# Editing a nanobody against a HIT family protein

The target was a histidine triad (HIT) family protein from Ferrithrix thermotolerans.

Target sequence: MCRCVFCRIVSKELEAYLVYEDSSTLAFLDHSPVAKGHVLVVPRRHVELIYNLEKQEVQGYFEVVRRAAAAVKEACLSQGVLLLNNNVVGQSVPHLHFHVVPRDRGDSIGWRSWHHVTYKAHEAKEFAYRIASSPAWDADRP

Starting nanobody, numbered sequentially along its chain: QVQLVETGGGLVQPGGSLRLSCTASGFIFDRSVMTWYRQAPGKQRELVAVIRRSGRNTNYTDSVRGRFTISRDNTKNMVYLQMNSLKPEDTAVYYCNVLNSYSWGQGTQVTVSS

Predicted starting complex, target first:
Amino acid sequence: MCRCVFCRIVSKELEAYLVYEDSSTLAFLDHSPVAKGHVLVVPRRHVELIYNLEKQEVQGYFEVVRRAAAAVKEACLSQGVLLLNNNVVGQSVPHLHFHVVPRDRGDSIGWRSWHHVTYKAHEAKEFAYRIASSPAWDADRP
Amino acid sequence: QVQLVETGGGLVQPGGSLRLSCTASGFIFDRSVMTWYRQAPGKQRELVAVIRRSGRNTNYTDSVRGRFTISRDNTKNMVYLQMNSLKPEDTAVYYCNVLNSYSWGQGTQVTVSS
């Protein structure tokens, strides 16, 4: 019944550059990134807002967000990472998602500006492969 | 190009066991995230299990947790799904896949009925 674009990606009805999946959570490249390697982390269940997430879902969901931050930083060789979650205001898709954005000093990204970039041919596939291959996704690694 | 061949399905009684196998090619297998999905008639394809490259990190959908075990053999480029304590609701076509692939094999039919 859910026809939002993220639900369609979760069901594999729509293609995306996936970087992680488990039984409750999916992560994939933002198709309109603000930096190359920009990832979205979404629950598989259609939950619209952070405060609608069930208590028992919080730990598992944010664990994937935590690992995504490490994986994006490592794979993109960035100095840092921005985590951002918009609820209602600034939320273009009504399905809970965390933005995971690689950051470098002077990159003009932040609360003052939000400019989009475009991947070159085959570049999105290469970024997705590098992020998906990060050892940061493995829970037992020191 | 990803190629996936699933085998090992069949007809079993409730409470029975089956072991599914998946032969994979067209990608670097020992660095891959492998999955099993299933699709029952009239339903959408659903994730069943995930195994990451080392074999130590697995995840299962709630309905199969404790009954199914995903495993891999990186020397043979094989993924397995051991299915124990099978129930009629496990009846489906089972597919293996690799993260970020939208190419599907033919799948293997599992039917659990008396």
């Amino acid at each position: 019944m859910c026809r939002c674009v993220f639900c369609r990606i979760v069901s594999k009805e729509l293609e995306a550059y996936l970087v992680y999946e488990d039984s409750s959570t999916l992560a994939f490249l933002d198709h309109s990134p603000v930096a190359k390697g920009h990832v979205l982390v979404v629950p598989r269940r259609h939950v619209e807002l952070i405060y609608n997430l069930e208590k028992q879902e919080v730990q598992g969901y944010f664990e994937v967000v935590r690992r995504a931050a490490a994986a994006v930083k490592e794979a993109c060789l960035s100095q840092g990472v921005l985590l951002l979650n918009n609820n209602v205001v600034g939320q273009s898709v009504p399905h809970l998602h965390f933005h995971v954005v690689p950051r470098d000093r002077g990159d003009s990204i932040g609360w003052r500006s939000w400019h989009h970039v475009t991947y070159k041919a085959h570049e999105a596939k290469e970024f997705a492969y590098r992020i998906a291959s990060s050892p940061a996704w493995d829970a037992d690694r020191p | 190009q990803v190629q996936l061949v699933e085998t090992g399905g069949g007809l079993v009684q409730p409470g029975g066991s089956l072991r599914l196998s998946c032969t994979a090619s067209g990608f670097i297998f020992d660095r891959s995230v492998m999955t099993w999905y299933r699709q029952a008639p009239g339903k959408q394809r659903e994730l069943v299990a995930v195994i990451r490259r080392s074999g130590r990190n697995t995840n299962y959908t709630d309905s199969v947790r404790g009954r199914f075990t995903i495993s891999r053999d990186n020397t043979k480029n094989m993924v397995y799904l051991q299915m124990n304590s099978l129930k009629p609701e496990d009846t489906a076509v089972y597919y293996c896949n690799v993260l970020n692939s939208y190419s599907w094999g033919q799948g293997t039919q599992v039917t659990v009925s008396s």

All structures and changes in binding described here were computed, not measured.

## p.Arg52Leu, p.Arg53Pro and p.Tyr102Gln

The starting nanobody served as the first template, and this design replaced Arg52 and Arg53 in CDR2 and Tyr102 in CDR3. Arg52 had rested on target Trp137, formed a salt bridge with Asp138 and hydrogen-bonded to the Ala132 backbone. Arg53 had bonded to the backbone of target Ser133. Tyr102 had lain against target Lys12 and Glu15 while bonding to the Ala16 backbone.

The predicted verdict on this variant was a severely impaired binder. No reliable pose emerged, and the blame could not be divided among the edits.

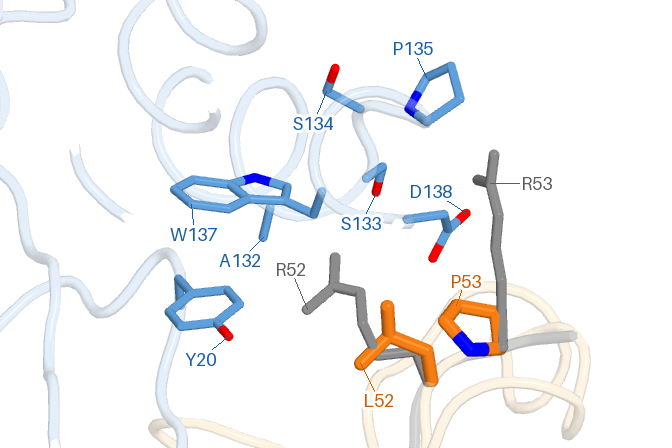
The p.Arg52Leu and p.Arg53Pro edits are laid onto the template's pose near target Ser133, Trp137 and Asp138, with old side chains gray, new ones orange and target residues blue. Dashes in these pictures mark polar contacts in a single prediction; the text counts only contacts that most of the models share.

## p.Tyr102Asn

A short amide replaced the CDR3 ring that had touched target Lys12, Glu15 and Ala16. The edit was predicted to disfavor complex formation strongly. Asn102 hydrogen-bonded to target Glu15 but lost Lys12 and Ala16, probably because it could not span the same surface.

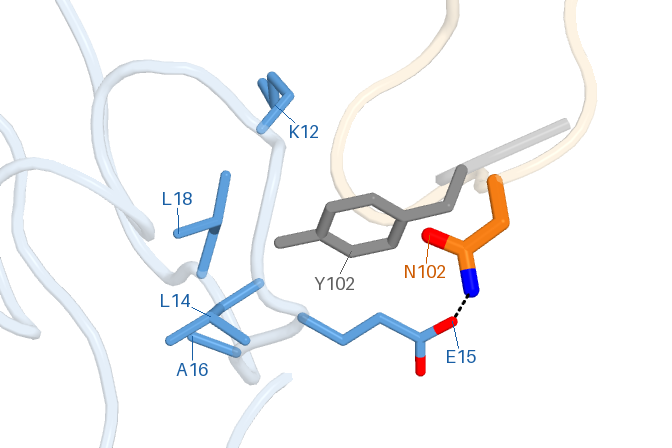
Binder p.Tyr102Asn is shown with target Lys12, Glu15 and Ala16.

## p.Tyr102Arg

The same tyrosine, beside target Glu15, became arginine. With this edit, the modelled binder appeared to hold the target far less tightly. Arg102 formed a salt bridge with target Glu15, but charge pairing apparently could not replace the ring's contact with Lys12 and its bond to the Ala16 backbone.

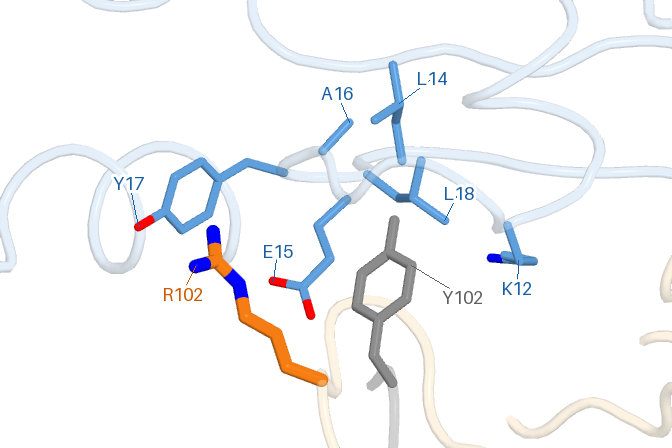
Binder p.Tyr102Arg is shown with target Lys12, Glu15 and Ala16.

## p.Ile28Val, p.Thr35Glu and p.Ser101Tyr

Of the edited CDR1 residues, Ile28 had made no steady contact and Thr35 had leaned on target Glu21. In CDR3, Ser101 had bonded through its backbone to target Lys12.

The computed verdict was an impaired binder. Val28 stayed out of contact and Tyr101 kept the backbone bond. Glu35 gained a salt bridge with target Lys12 but brought its negative charge close to Glu21. Repulsion was a plausible cause, although the edit was never tested alone.

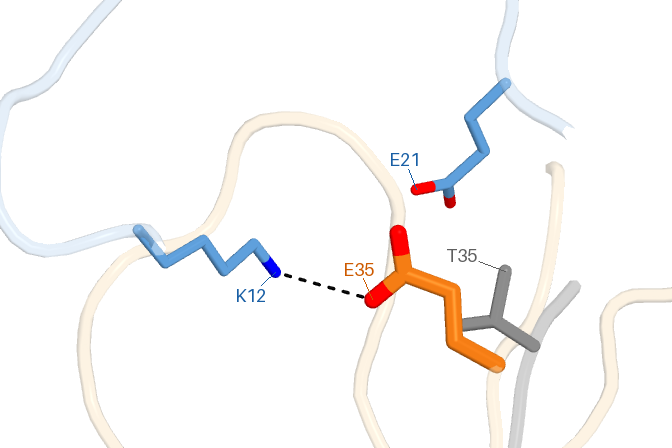
Binder p.Thr35Glu is shown with target Lys12 and Glu21.

## p.Asn100His

Histidine replaced CDR3 Asn100, which had nestled against target Tyr17 and Leu18 and hydrogen-bonded to the Leu18 backbone. In the prediction, the edit likely disfavored complex formation. His100 preserved the bond but lost the packing, suggesting that the ring fitted less closely than the amide.

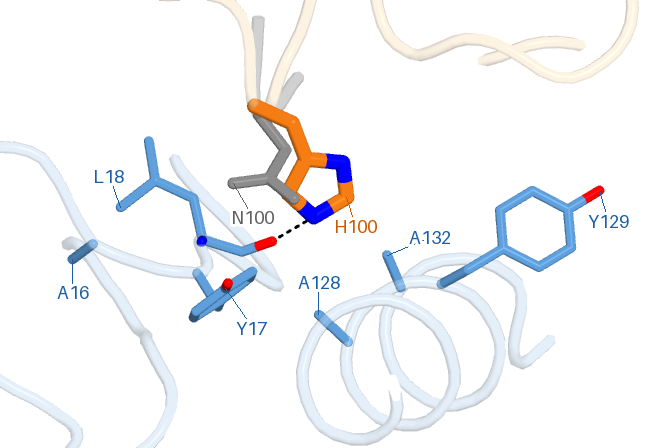
Binder p.Asn100His is shown with target Tyr17, Leu18 and Tyr129.

## p.Leu99His

Histidine next replaced CDR3 Leu99, which had lain along the target strand from Leu18 to Glu21. The binder appeared to bind less tightly in the model.

His99 hydrogen-bonded to target Glu21 and, through its backbone, to Lys12, but lost Val19. Binder Arg52 also traded target Ala132, Trp137 and Asp138 for the Glu21 backbone. The new polar bonds seemingly did not repay the disturbed packing and lost salt bridge.

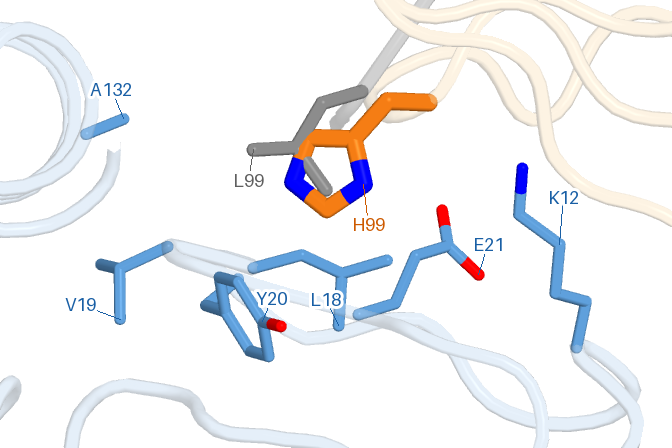
Binder p.Leu99His is shown with target Lys12 and Leu18 through Glu21.

## p.Val33Gln

Glutamine replaced CDR1 Val33, which had no lasting contact with the target. The predicted verdict was an improved binder, and this design became the template.

Gln33 hydrogen-bonded to the backbone of target Glu21, and binder Thr35 gained a bond to Glu21 as well, although Arg52 lost its bond to target Ala132. The longer, neutral amide probably reached a backbone group to which valine could offer nothing.

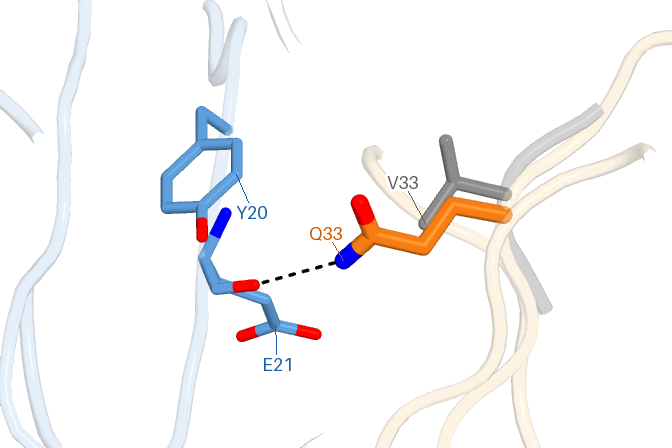
Binder p.Val33Gln is shown with target Tyr20 and Glu21.

## p.Asn100Val

On the new template, valine replaced the CDR3 asparagine that engaged target Tyr17 and Leu18. The edit was expected to disfavor complex formation. Val100 made no steady contact, and binder Arg56 lost a salt bridge with target Asp140. The cost probably arose in part because valine's side chain cannot hydrogen-bond.

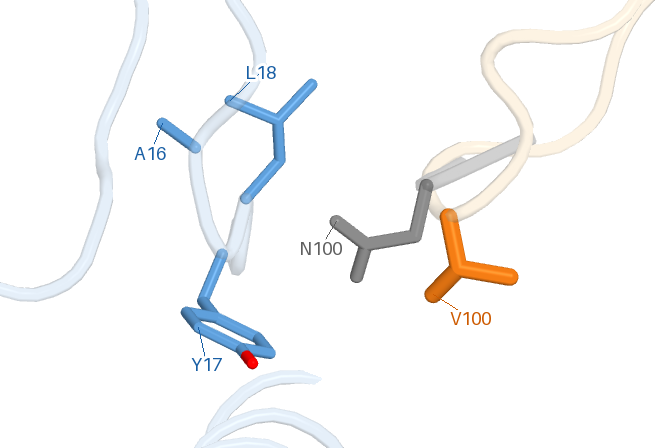
Binder p.Asn100Val is shown with target Ala16, Tyr17 and Leu18.

## p.Ser101Gln

Glutamine replaced CDR3 Ser101, whose backbone had bonded to target Lys12. The modelled binder appeared to bind about as tightly, and the template stayed unchanged. Gln101 made the same bond, as might be expected of a contact that did not use the side chain.

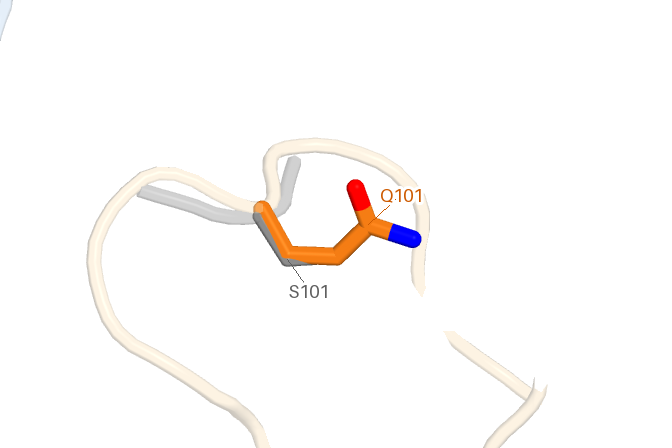
Binder p.Ser101Gln is shown with no target residue near enough to draw.

## p.Arg52Ser, p.Asn100Asp and p.Tyr102Lys

Before these edits, binder Arg52 had engaged target Trp137 and Asp138, Asn100 had met target Tyr17 and Leu18, and Tyr102 had spanned target Lys12, Glu15 and Ala16. The computed verdict was an impaired binder.

Ser52 hydrogen-bonded to target Asp138, as did binder Ser54, and Lys102 paired with target Glu15. Asp100 only grazed the target, however, and binder Ser101 lost its bond to target Lys12. A looser CDR3 may have outweighed the new CDR2 contacts, but no single edit could be held responsible.

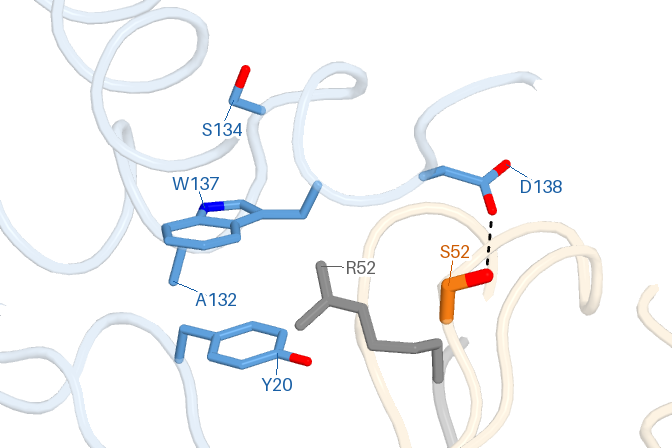
Binder p.Arg52Ser is shown with target Tyr20, Trp137 and Asp138.

## p.Asn100Lys

A long, positively charged side chain replaced the CDR3 amide beside target Tyr17 and Leu18. The edit was predicted to disfavor complex formation strongly.

Lys100 left those partners for target Tyr129, and binder Arg56 lost target Asp140. Binder residues 97 to 99 gained hydrogen bonds to target Lys12, evidently without compensating. Lysine was probably too long for the asparagine's site.

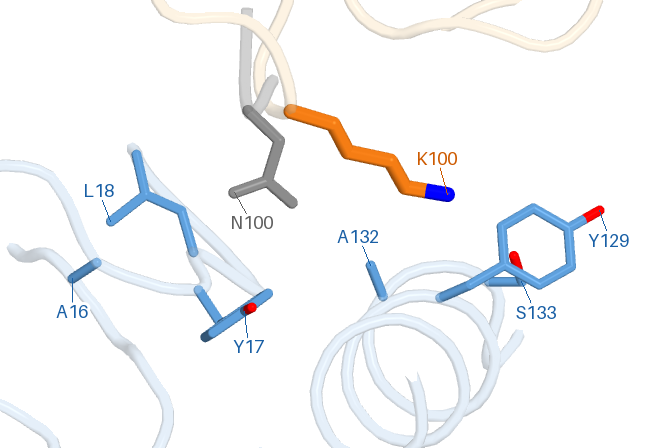
Binder p.Asn100Lys is shown with target Tyr17, Leu18 and Tyr129.

## p.Gln33Phe

Phenylalanine replaced the CDR1 glutamine bonded to the backbone of target Glu21. With this edit, the binder appeared to bind less tightly in the prediction.

Phe33 pressed against target Tyr20 and Trp137, but the bonds from binder positions 33 and 35 to target Glu21 disappeared, as did the salt bridge from binder Arg56. Hydrogen bonding seemed to be worth more here than aromatic packing.

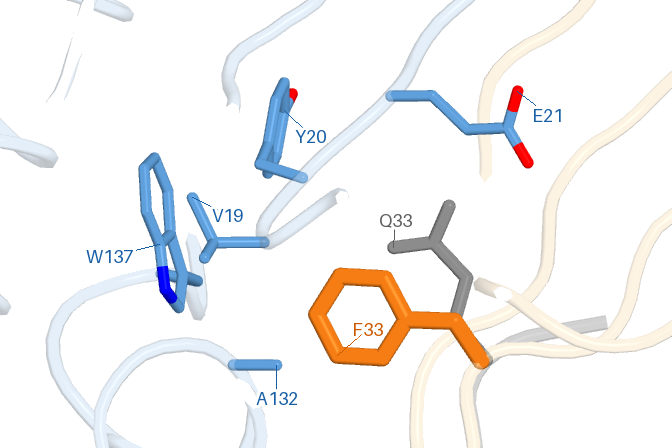
Binder p.Gln33Phe is shown with target Tyr20, Glu21 and Trp137.

## p.Tyr102Asn on the Gln33 template

Asparagine again replaced CDR3 Tyr102, which still touched target Lys12, Glu15 and Ala16. The predicted verdict was an impaired binder. Asn102 held only target Glu15, while binder Leu99 lost target Tyr20 and binder Ser101 lost target Lys12. The ring may therefore also have helped to seat the surrounding loop.

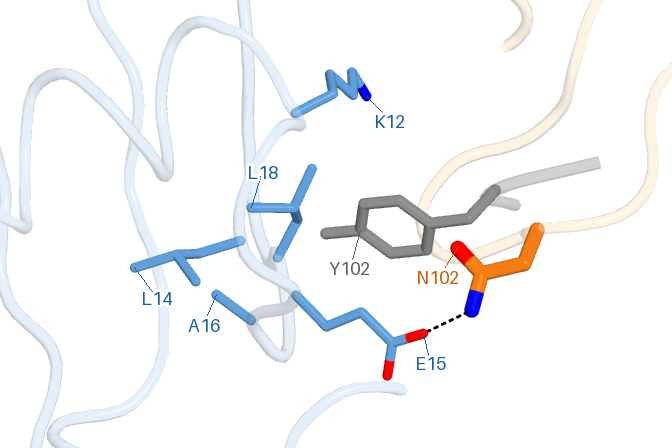
Binder p.Tyr102Asn is shown with target Lys12, Glu15 and Ala16.

## p.Arg52Val, p.Asn59Tyr and p.Asn100Val

In CDR2, Asn59 had touched target Asp22 and hydrogen-bonded to the backbone and side chain of Ser23. The other edited residues, Arg52 and Asn100, had engaged the target at Trp137 and Asp138 and at Tyr17 and Leu18, respectively.

Together the edits were predicted to disfavor complex formation strongly. The model found no dependable binding arrangement, leaving no new contacts to explain the result.

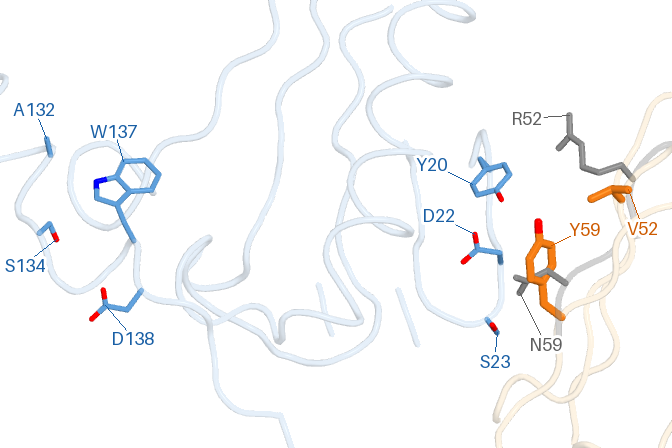
Binder p.Asn59Tyr and p.Arg52Val are shown with target Asp22, Ser23, Trp137 and Asp138.

## p.Arg52Met, p.Asn57Arg and p.Asn100Val

This design replaced CDR2 Asn57, which had rested against target Asp138 and Ala139. It also removed Arg52 from beside target Trp137 and Asp138, and Asn100 from beside target Tyr17 and Leu18. The modelled binder appeared to bind more tightly, and all three edits entered the template.

Met52 settled against target Tyr20, Trp137 and Asp138. Arg57 bonded to the backbone of target Trp137 and touched Asp138 and Arg67, despite the latter's like charge. Val100 made no steady contact.

In CDR1, Arg31 gained a backbone bond to target Ser133, while Gln33 and Thr35 added packing against target Tyr20 and Glu21, respectively. Binder Leu47, Arg56 and Ser101 each lost contacts. Since p.Asn100Val alone had been unfavorable, the gain probably came from the CDR2 edits.

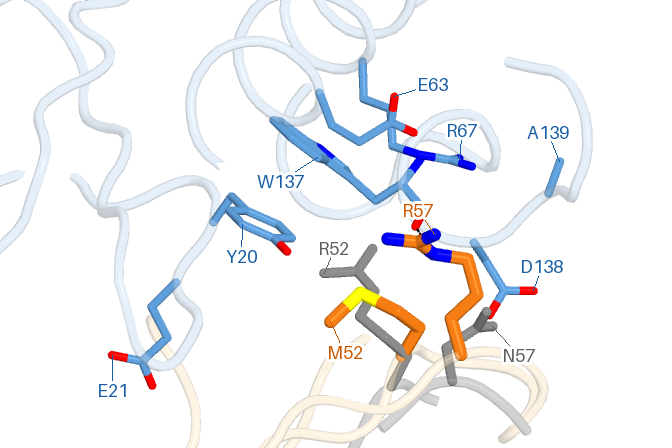
Binder p.Arg52Met and p.Asn57Arg are shown with target Tyr20, Arg67, Trp137 and Asp138.

## p.Met52Arg

Arginine returned to CDR2 in place of the methionine lying against target Tyr20, Trp137 and Asp138. The computed verdict was a severely impaired binder, and the template kept Met52.

Arg52 touched the same residues and restored the salt bridge with target Asp138, and binder Arg57 gained one with target Asp140. Yet the recently added CDR1 contacts vanished. This reversal isolated methionine's value in this background. Its flexible, uncharged side chain may have suited the aromatic patch and allowed CDR1 to sit closer.

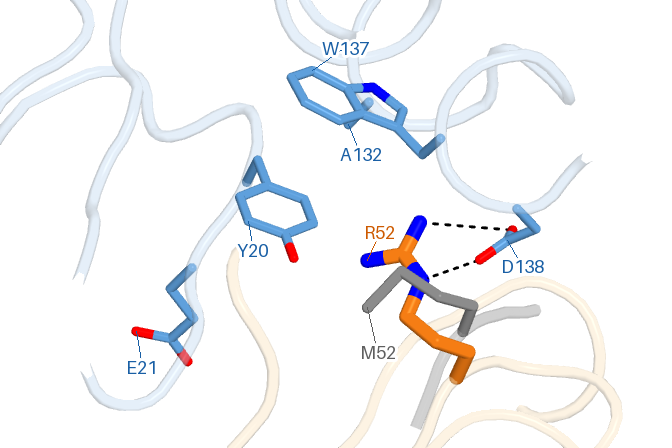
Binder p.Met52Arg is shown with target Tyr20, Trp137 and Asp138.

## The final design and the target's preferences

The best design carried p.Val33Gln, p.Arg52Met, p.Asn57Arg and p.Asn100Val, and was predicted to bind far better than the starting nanobody.

Final sequence: QVQLVETGGGLVQPGGSLRLSCTASGFIFDRSQMTWYRQAPGKQRELVAVIMRSGRRTNYTDSVRGRFTISRDNTKNMVYLQMNSLKPEDTAVYYCNVLVSYSWGQGTQVTVSS

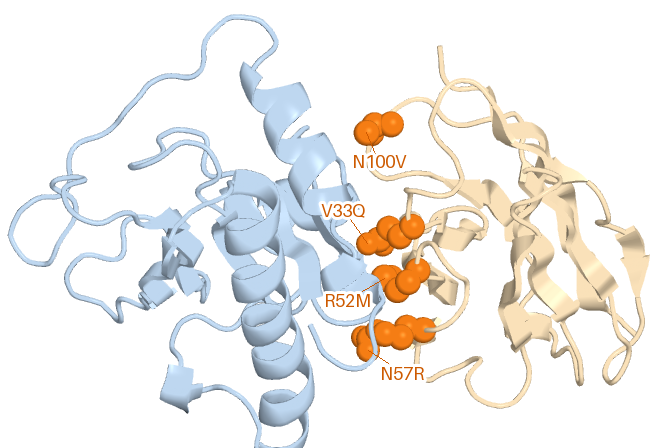
The final complex is shown with the target pale blue, the binder pale orange and side chains that differ from the start as orange spheres.

The predictions favored a binder that covered the target from Leu18 to Ser23 and held the surfaces on either side. Along that stretch, they preferred nonpolar Leu99 for packing and the neutral amide of Gln33 for reaching the target backbone. Binder Thr35, Tyr37, Leu47 and Asn59 added contacts there, though none was edited alone.

On one side, the predictions favored Tyr102, whose ring and hydrogen bond engaged target Lys12, Glu15 and Ala16. On the other, they favored uncharged Met52 against target Tyr20 and Trp137, at least alongside binder Arg57, whose own contribution was not isolated. At binder position 100, asparagine outperformed every single replacement, although valine was tolerated with Met52 and Arg57. Position 101 accepted glutamine as readily as serine.

The changes to avoid were shortening or charging binder position 102, placing histidine at 99, phenylalanine at 33 or a larger side chain at 100, and probably bringing an acid close to target Glu21. A new salt bridge did not improve predicted binding in any design that gained one at the expense of existing packing or backbone hydrogen bonds.